Edits to a minibinder against a phosphoribulokinase/uridine kinase domain protein

An exposed strand beside a helix poses a mixed chemical problem: the strand's backbone needs hydrogen-bond partners once water is displaced, while the nonpolar side chains nearby need covering without offending the charges around them. A 79-residue minibinder faces such a site on a phosphoribulokinase/uridine kinase domain-containing protein from Bacillota. All structures and binding effects described here are predicted by computation, not measured.

Target sequence: MKTCYVIGIAGGTAGGKSAFCEQLAEFLGKQGLKVIDIHMDDYFKPETERPVSKSLVSGKEYIDDNHPDTMDLKSVYSDLLIHMDSGGYDVILIEGLLTLWEKNIFDMLDLKLYVDCPADERIIRRLRRNMSWGKSFEEIAEVYLELVRYRHNEYVEPTKWKADFIINGMAATEKAVIGIGHIVRGELAGGEQIDSNCHL

Starting binder: LLDYDPDKEIDLYLNSPADAGPDTPKTVTGLALTENGPRFELAQTGGPTITVDRPDMSEEEAFDILFDLLQEVKAARAQ

The predicted pose of the binder on its target:
Amino acid sequence: MKTCYVIGIAGGTAGGKSAFCEQLAEFLGKQGLKVIDIHMDDYFKPETERPVSKSLVSGKEYIDDNHPDTMDLKSVYSDLLIHMDSGGYDVILIEGLLTLWEKNIFDMLDLKLYVDCPADERIIRRLRRNMSWGKSFEEIAEVYLELVRYRHNEYVEPTKWKADFIINGMAATEKAVIGIGHIVRGELAGGEQIDSNCHL
Amino acid sequence: LLDYDPDKEIDLYLNSPADAGPDTPKTVTGLALTENGPRFELAQTGGPTITVDRPDMSEEEAFDILFDLLQEVKAARAQ
């Protein structure tokens, strides 16, 4: 029996979805809710088991870290069910590129969020992040142009229109966190209706 | 980004079902919480997007509007 509220958070690589998820978890926790977050990035298959794909640009082969088969989605779904059945949480946050794409996960979501960020902003953020992990600019840029952006357009960007709310990842996210937190509290409490004709 | 305007920056958008056409009334599609109060984005299919500033409205009132609209979208999906 489902006893908790499940929030899905998707968006492009380096677009702000993980930061938004962390901020929302902290906000809800400060409101007295028991919160757990599931990050799909913890469920990558071993590198030797990940798919290899040809680039549409050069025809070169790359380990395809953005293809759905690179992710152990069965374990993500299994862990979601375990947390739902535990009775220990009021809210479960599930965050990942494929959160709104994978049907079994999608069908479990009570609220669907997409953190939107333009591609040029996301590549700049990805460069800063991945270079801090020790990768070269050339290595990061090459795989992005050869493959990553096409996987985004194939598996991630189209799911934006499946979301209930689209979060502006270019803006400071603190206000969006407060707004989503208010929505979640209203959903949990059964919330009072207000006049939707207040169109200013 | 030629269309980027920080004064028109919206914090979050409500993703509602597509309208039936240009005769459909404008609806709230976005919200920003500015220093001068809530700013709403209103749109309809085939029409211009406009913004409305509500310096007289609290943040909680603005969020209550988005909550109510979400309930309307959910009710429409269930039919």
């Amino acid at each position: 029996m489902k006893t908790c509220y499940v929030i899905g958070i998707a968006g492009g690589t380096a677009g702000g979805k993980s930061a938004f998820c962390e901020q929302l978890a902290e906000f809800l926790g400060k409101q007295g809710l028991k919160v757990i977050d599931i990050h799909m990035d913890d469920y990558f298959k071993p590198e030797t088991e990940r798919p290899v794909s040809k680039s549409l640009v050069s025809g070169k082969e790359y380990i395809d870290d953005n293809h759905p088969d690179t992710m152990d989605l069965k374990s993500v779904y299994s862990d979601l069910l375990i947390h739902m059945d535990s009775g220990g949480y009021d809210v479960i946050l599930i965050e990942g590129l494929l959160t709104l794409w994978e049907k079994n996960i999608f069908d479990m979501l009570d609220l669907k969020l997409y953190v939107d960020c333009p591609a040029d902003e996301r590549i700049i953020r990805r460069l800063r992040r991945n270079m801090s992990w020790g990768k070269s600019f050339e290595e990061i840029a090459e795989v992005y142009l050869e493959l990553v952006r096409y996987r985004h357009n194939e598996y991630v960007e189209p799911t934006k229109w499946k979301a209930d709310f689209i979060i502006n990842g270019m803006a400071a996210t603190e206000k969006a966190v407060i707004g989503i937190g208010h929505i979640v509290r209203g959903e949990l409490a059964g919330g009072e209706q207000i006049d939707s004709n207040c169109h200013l | 980004l030629l269309d980027y305007d920080p004064d028109k920056e919206i914090d979050l958008y409500l993703n509602s079902p597509a309208d039936a056409g240009p005769d459909t009334p404008k609806t709230v599609t976005g919200l920003a919480l500015t220093e001068n109060g809530p700013r709403f984005e209103l749109a309809q299919t085939g029409g211009p997007t406009i913004t409305v500033d509500r310096p007289d409205m609290s943040e909680e009132e603005a969020f209550d509007i988005l909550f109510d609209l979400l309930q309307e979208v959910k009710a429409a999906r269930a039919q």

At the start, the binder's first strand runs along target residues F165 to N168, and its helix lies against the target helix spanning K175 to E187. Each mutant is built on the running best, initially this design, and compared with it.

Y13A/D64Y leaves the binder's predicted hold on the target far looser. Binder Y13 had paired its backbone with target I166 and rested against that residue, while binder D64 hydrogen-bonded to target H182. The mutant cannot be placed reliably on the target, and the loss cannot be assigned to either edit alone. Both are dropped.

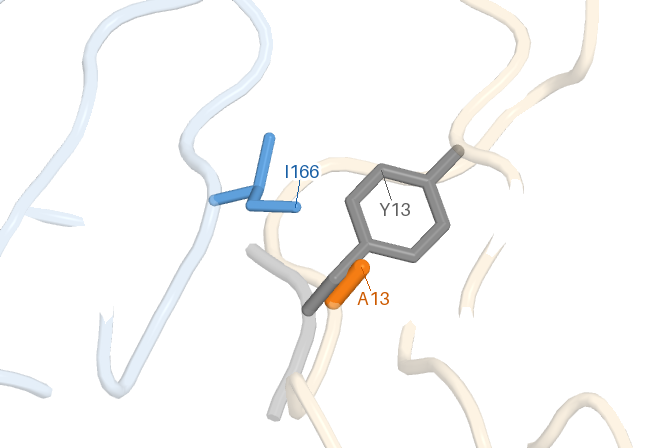
Y13A beside target I166, with the old side chain in gray, the new one in orange and the target in blue. Dashes in these pictures mark polar contacts in a single prediction; the text counts only contacts that most of the models share.

The E61K variant is predicted to keep about the same affinity. Binder E61, in the helix, has no lasting target contact, and lysine only grazes target D195 and S196. A few contacts change elsewhere, but charge seems to matter little at this peripheral position. The edit is not kept.

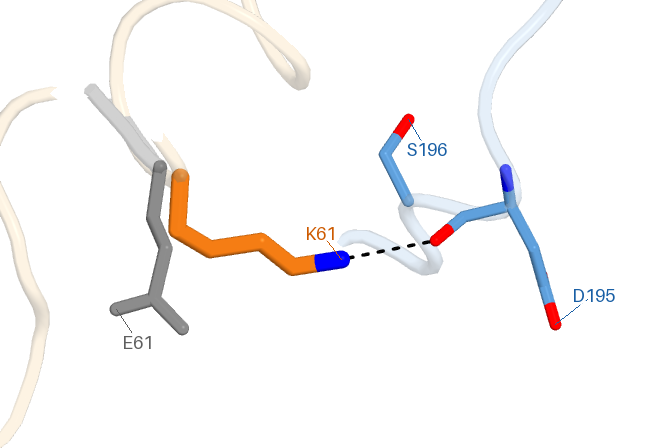
E61K with target D195 and S196.

L69N moves predicted binding basically nowhere. Neither leucine nor asparagine at this position in the binder helix steadily touches the target, which probably explains why a polar replacement is tolerated. The starting design remains the running best.

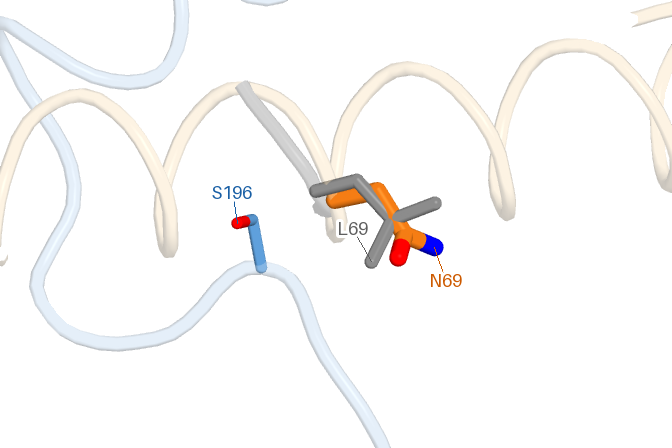
L69N with target S196.

For this binder, L33P greatly hinders modelled binding. L33, on the binder's second strand, had leaned on target K175, and the mutant has no trustworthy bound arrangement. Proline lacks a backbone NH and restricts backbone shape, so it may damage the strand as well as remove a contact. Leucine stays.

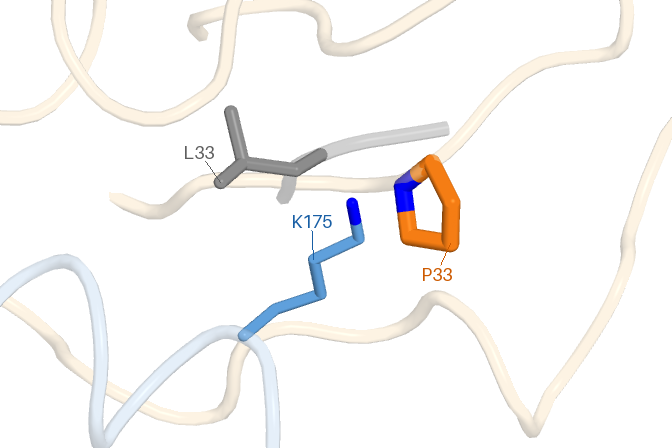
L33P with target K175, the mutant overlaid on the earlier design's pose.

D11F tightens the predicted hold and becomes the running best. Binder D11, on the first strand, had paired with target N168 through its backbone, whereas phenylalanine lies against target I166 and I167. The binder also shifts: its K8 backbone now bonds to target N168 as I10 lets go, its E9 leaves target A171, and its Y4 gains packing and a hydrogen bond with target D116. A nonpolar ring plausibly suits the isoleucines better than a carboxylate does, though the repositioned strand may supply part of the gain.

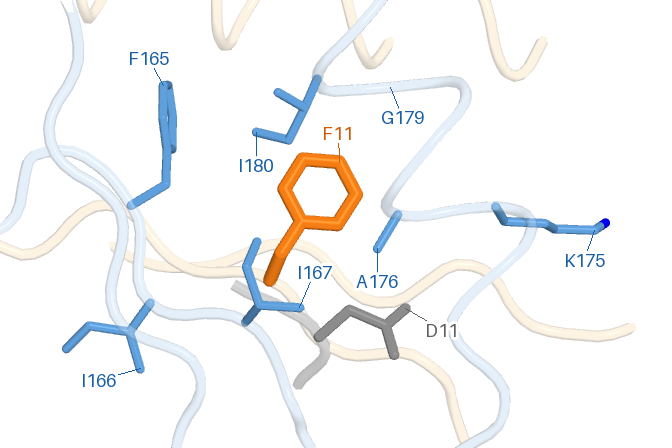
D11F with target F165, I166, I167 and nearby helix residues, the old binder overlaid on the new pose.

The L14P/Q71E variant suffers a large loss of predicted affinity and is discarded. Binder loop residue L14 had only brushed target D164, while binder Q71 hydrogen-bonded from the helix to target E187. Neither replacement keeps a steady contact, and binder F63 comes off target I178 and H182. Proline may distort the loop and glutamate may be repelled by target E187, but these effects cannot be separated.

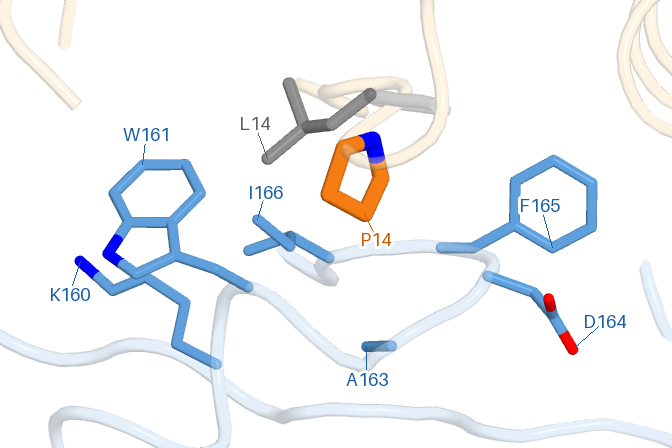
L14P near target W161, A163, D164 and F165.

P48D pushes computed binding neither up nor down to any clear degree. This binder loop position stays out of contact with either residue in place, so the added charge presumably faces water. The edit is not carried forward.

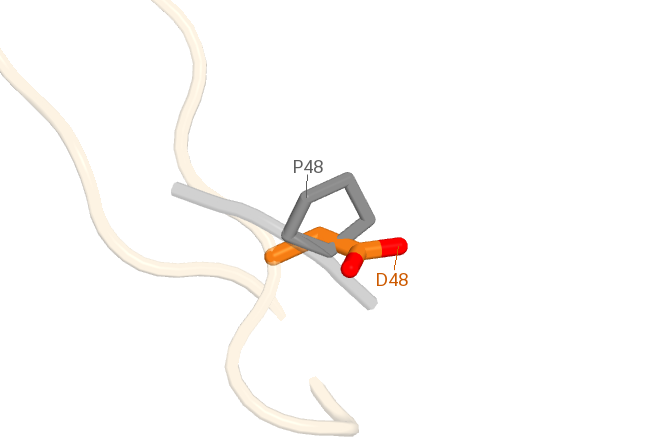
P48D, with no target residue near enough to draw.

L70I hinders predicted binding, so leucine stays. In the running best, L70 on the binder helix touches target L111, D164, F165 and E187, while isoleucine reaches only D164 and F165. The two side chains are equal in size and similarly greasy, which points to shape: branching next to the backbone may fit this spot, and the helix, less well.

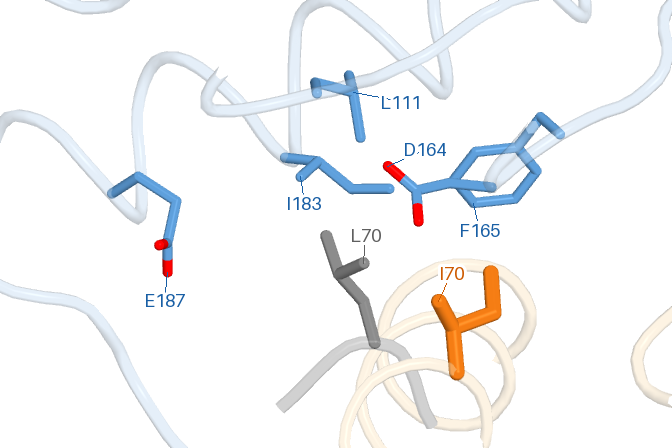
L70I among target L111, D164, F165, I183 and E187.

D64N leaves the modelled hold about as it was. Aspartate and asparagine both hydrogen-bond from the binder helix to target H182, suggesting that this contact does not need a negative charge. The running best keeps D64.

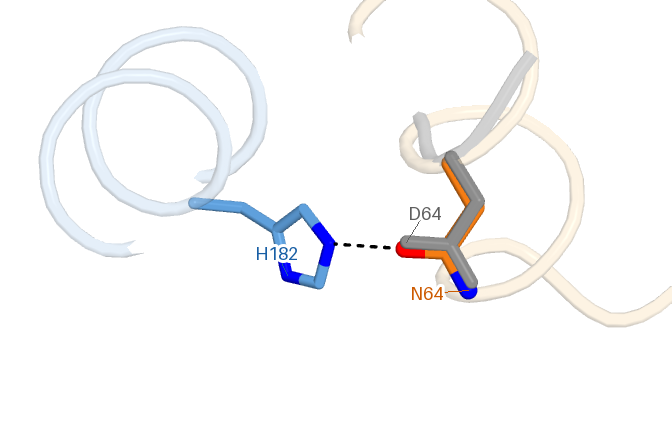
D64N with target H182.

The D5L variant roughly keeps its predicted affinity and is not adopted. Binder loop residue D5 had skimmed target N168, and leucine makes no lasting contact. Backbone pairing like that of the starting design returns, while the bond from binder K8 to target N168 disappears. These changes may offset one another.

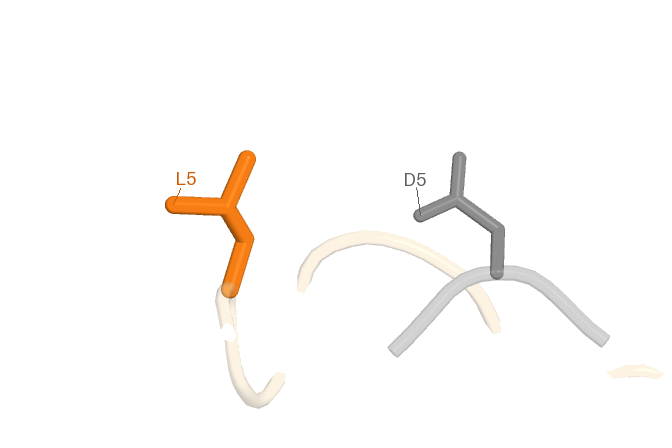
D5L, with the old binder overlaid on the new pose and no target residue within drawing range.

Y13N pushes predicted binding upward and joins D11F in the running best. In the shifted pose, binder Y13 had made only glancing contact with target D164 and F165. Asparagine hydrogen-bonds to the backbone of target W161 and A163 and pairs its own backbone with target D164, the role that binder N15 played at the start. Binder L2 also meets target K160, and binder K26 and V28 settle against target W161. A short amide seems better matched than a bulky ring to these exposed backbone groups.

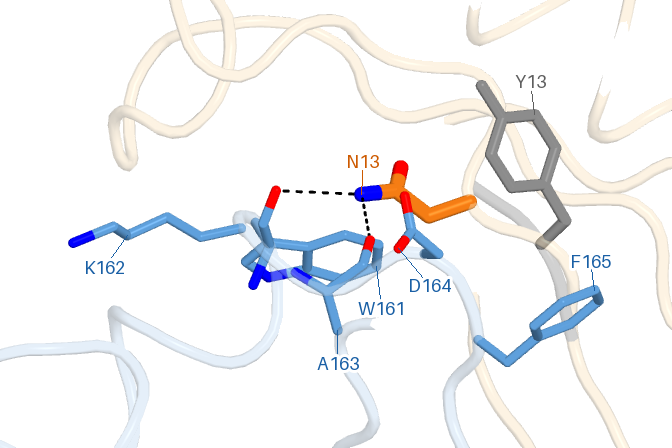
Y13N with target residues W161 through F165.

For this binder, F67E/L70F is predicted to hinder binding severely. Binder F67, in the helix, had covered target I183, G186 and E187. Glutamate still touches the first two but brings its negative charge close to E187. Binder F70 spreads onto target L111, I183 and E187, and the pose shifts, breaking the backbone pairing of binder E9 with target N168. Repulsion and crowding are both plausible causes, and neither edit is kept.

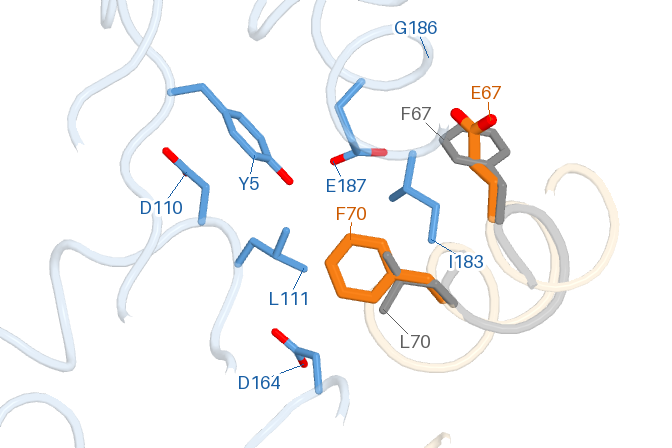
F67E/L70F among target L111, D164, I183, G186 and E187.

L70F alone leaves the predicted hold looser and is dropped. The ring again adds target L111, I183 and E187 to leucine's contacts, but binder Y4 loses its hydrogen bond to target D116, and binder K26 and V28 leave target W161. Extra bulk here may disturb the fit elsewhere. The milder loss suggests that F67E added harm of its own in the double mutant.

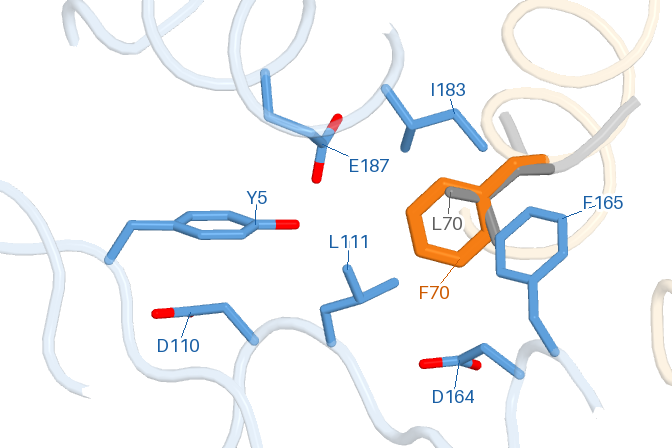
L70F among target L111, D164, F165, I183 and E187.

The K8E/F67Y variant loses a great deal of predicted affinity and is set aside. Binder loop position 8 keeps its backbone bond to target N168. Binder Y67 retains the ring's packing and adds a hydrogen bond to the backbone of target G186. Farther away, binder L2 leaves target K160 and I166, and binder I10 leaves target F165. The contacts at the edited positions do not explain the loss, though these distant changes might.

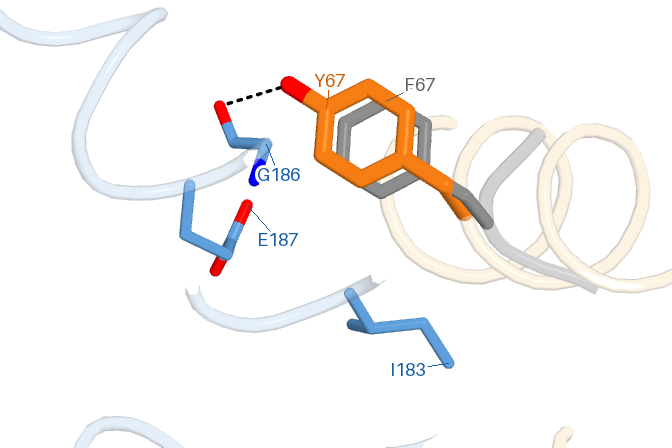
F67Y with target I183, G186 and E187.

F67I pushes computed binding sharply downward and is rejected. Of the phenylalanine's target partners, isoleucine keeps I183 but loses G186 and E187, and binder L1, K26 and V28 all part from target W161. Because glycine has no side chain, target G186 probably offers a flat patch that a ring can cover and a short, branched group cannot.

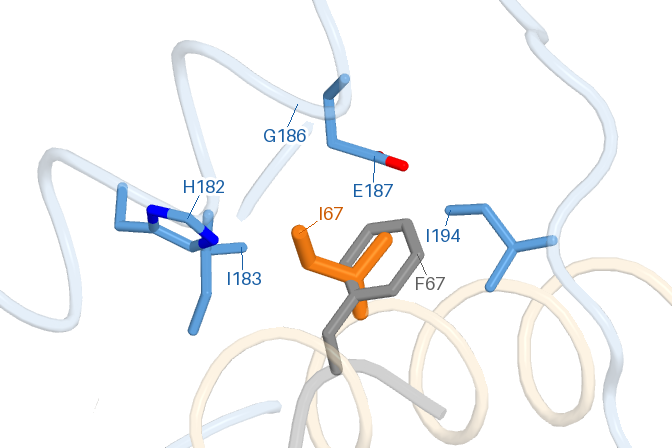
F67I with target H182, I183, G186, E187 and I194.

For this binder, E9Q/F67Y helps predicted binding, and both edits are kept. On the first strand, binder Q9 preserves the backbone pairing with target N168 and the contact with K175, but no longer touches A176. Binder Y67 again adds a hydrogen bond to the backbone of target G186, and binder L66 gains contact with target I183. That bond may help, but it also appeared in K8E/F67Y, so the accompanying edit evidently matters. Neither E9Q nor F67Y can be credited alone.

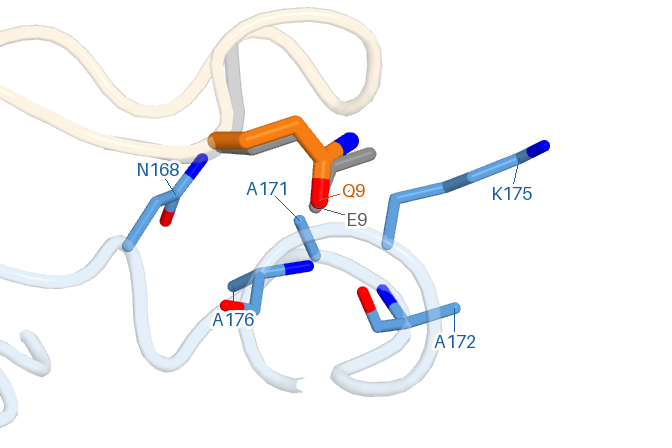
E9Q with target N168, A171, A172, K175 and A176.

The best design overall carries E9Q/D11F/Y13N/F67Y. It is predicted to bind far better than the start, with a confidently modelled interface.

Final binder: LLDYDPDKQIFLNLNSPADAGPDTPKTVTGLALTENGPRFELAQTGGPTITVDRPDMSEEEAFDILYDLLQEVKAARAQ

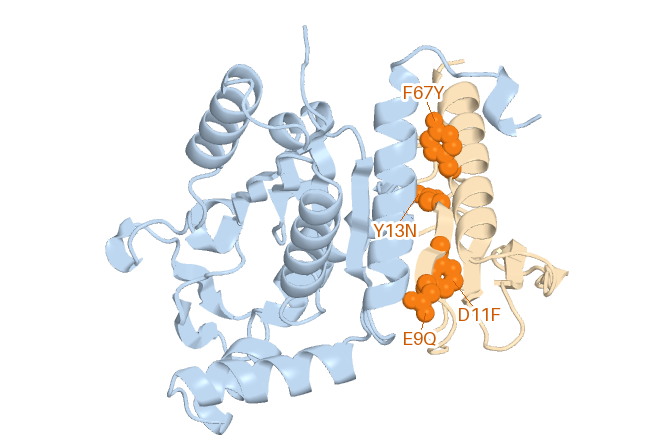
The final complex, with the target in pale blue, the binder in pale orange and the side chains that differ from the start as orange spheres.

The predictions favor a binder strand that pairs with the target backbone from D164 to N168. It carries nonpolar side chains at binder positions 10 to 12, including F11 against target I166, and a small amide at 13 for the backbone of target W161 and A163. On the binder helix, they favor an aromatic ring at 67 over target I183 and G186, and leucine at 70 over either isoleucine or phenylalanine. Binder F63 adds packing, aspartate or asparagine at 64 serves target H182, and binder E59, K74 and R77 form salt bridges with target K175, E187 and D164, respectively, although those bridges are untested.

The predictions disfavor proline at binder strand position 33 and isoleucine at 67. Less certainly, since the evidence comes from double mutants, they also disfavor acidic side chains facing target E187. The edits tried at peripheral binder positions 5, 48, 61 and 69 make little predicted difference.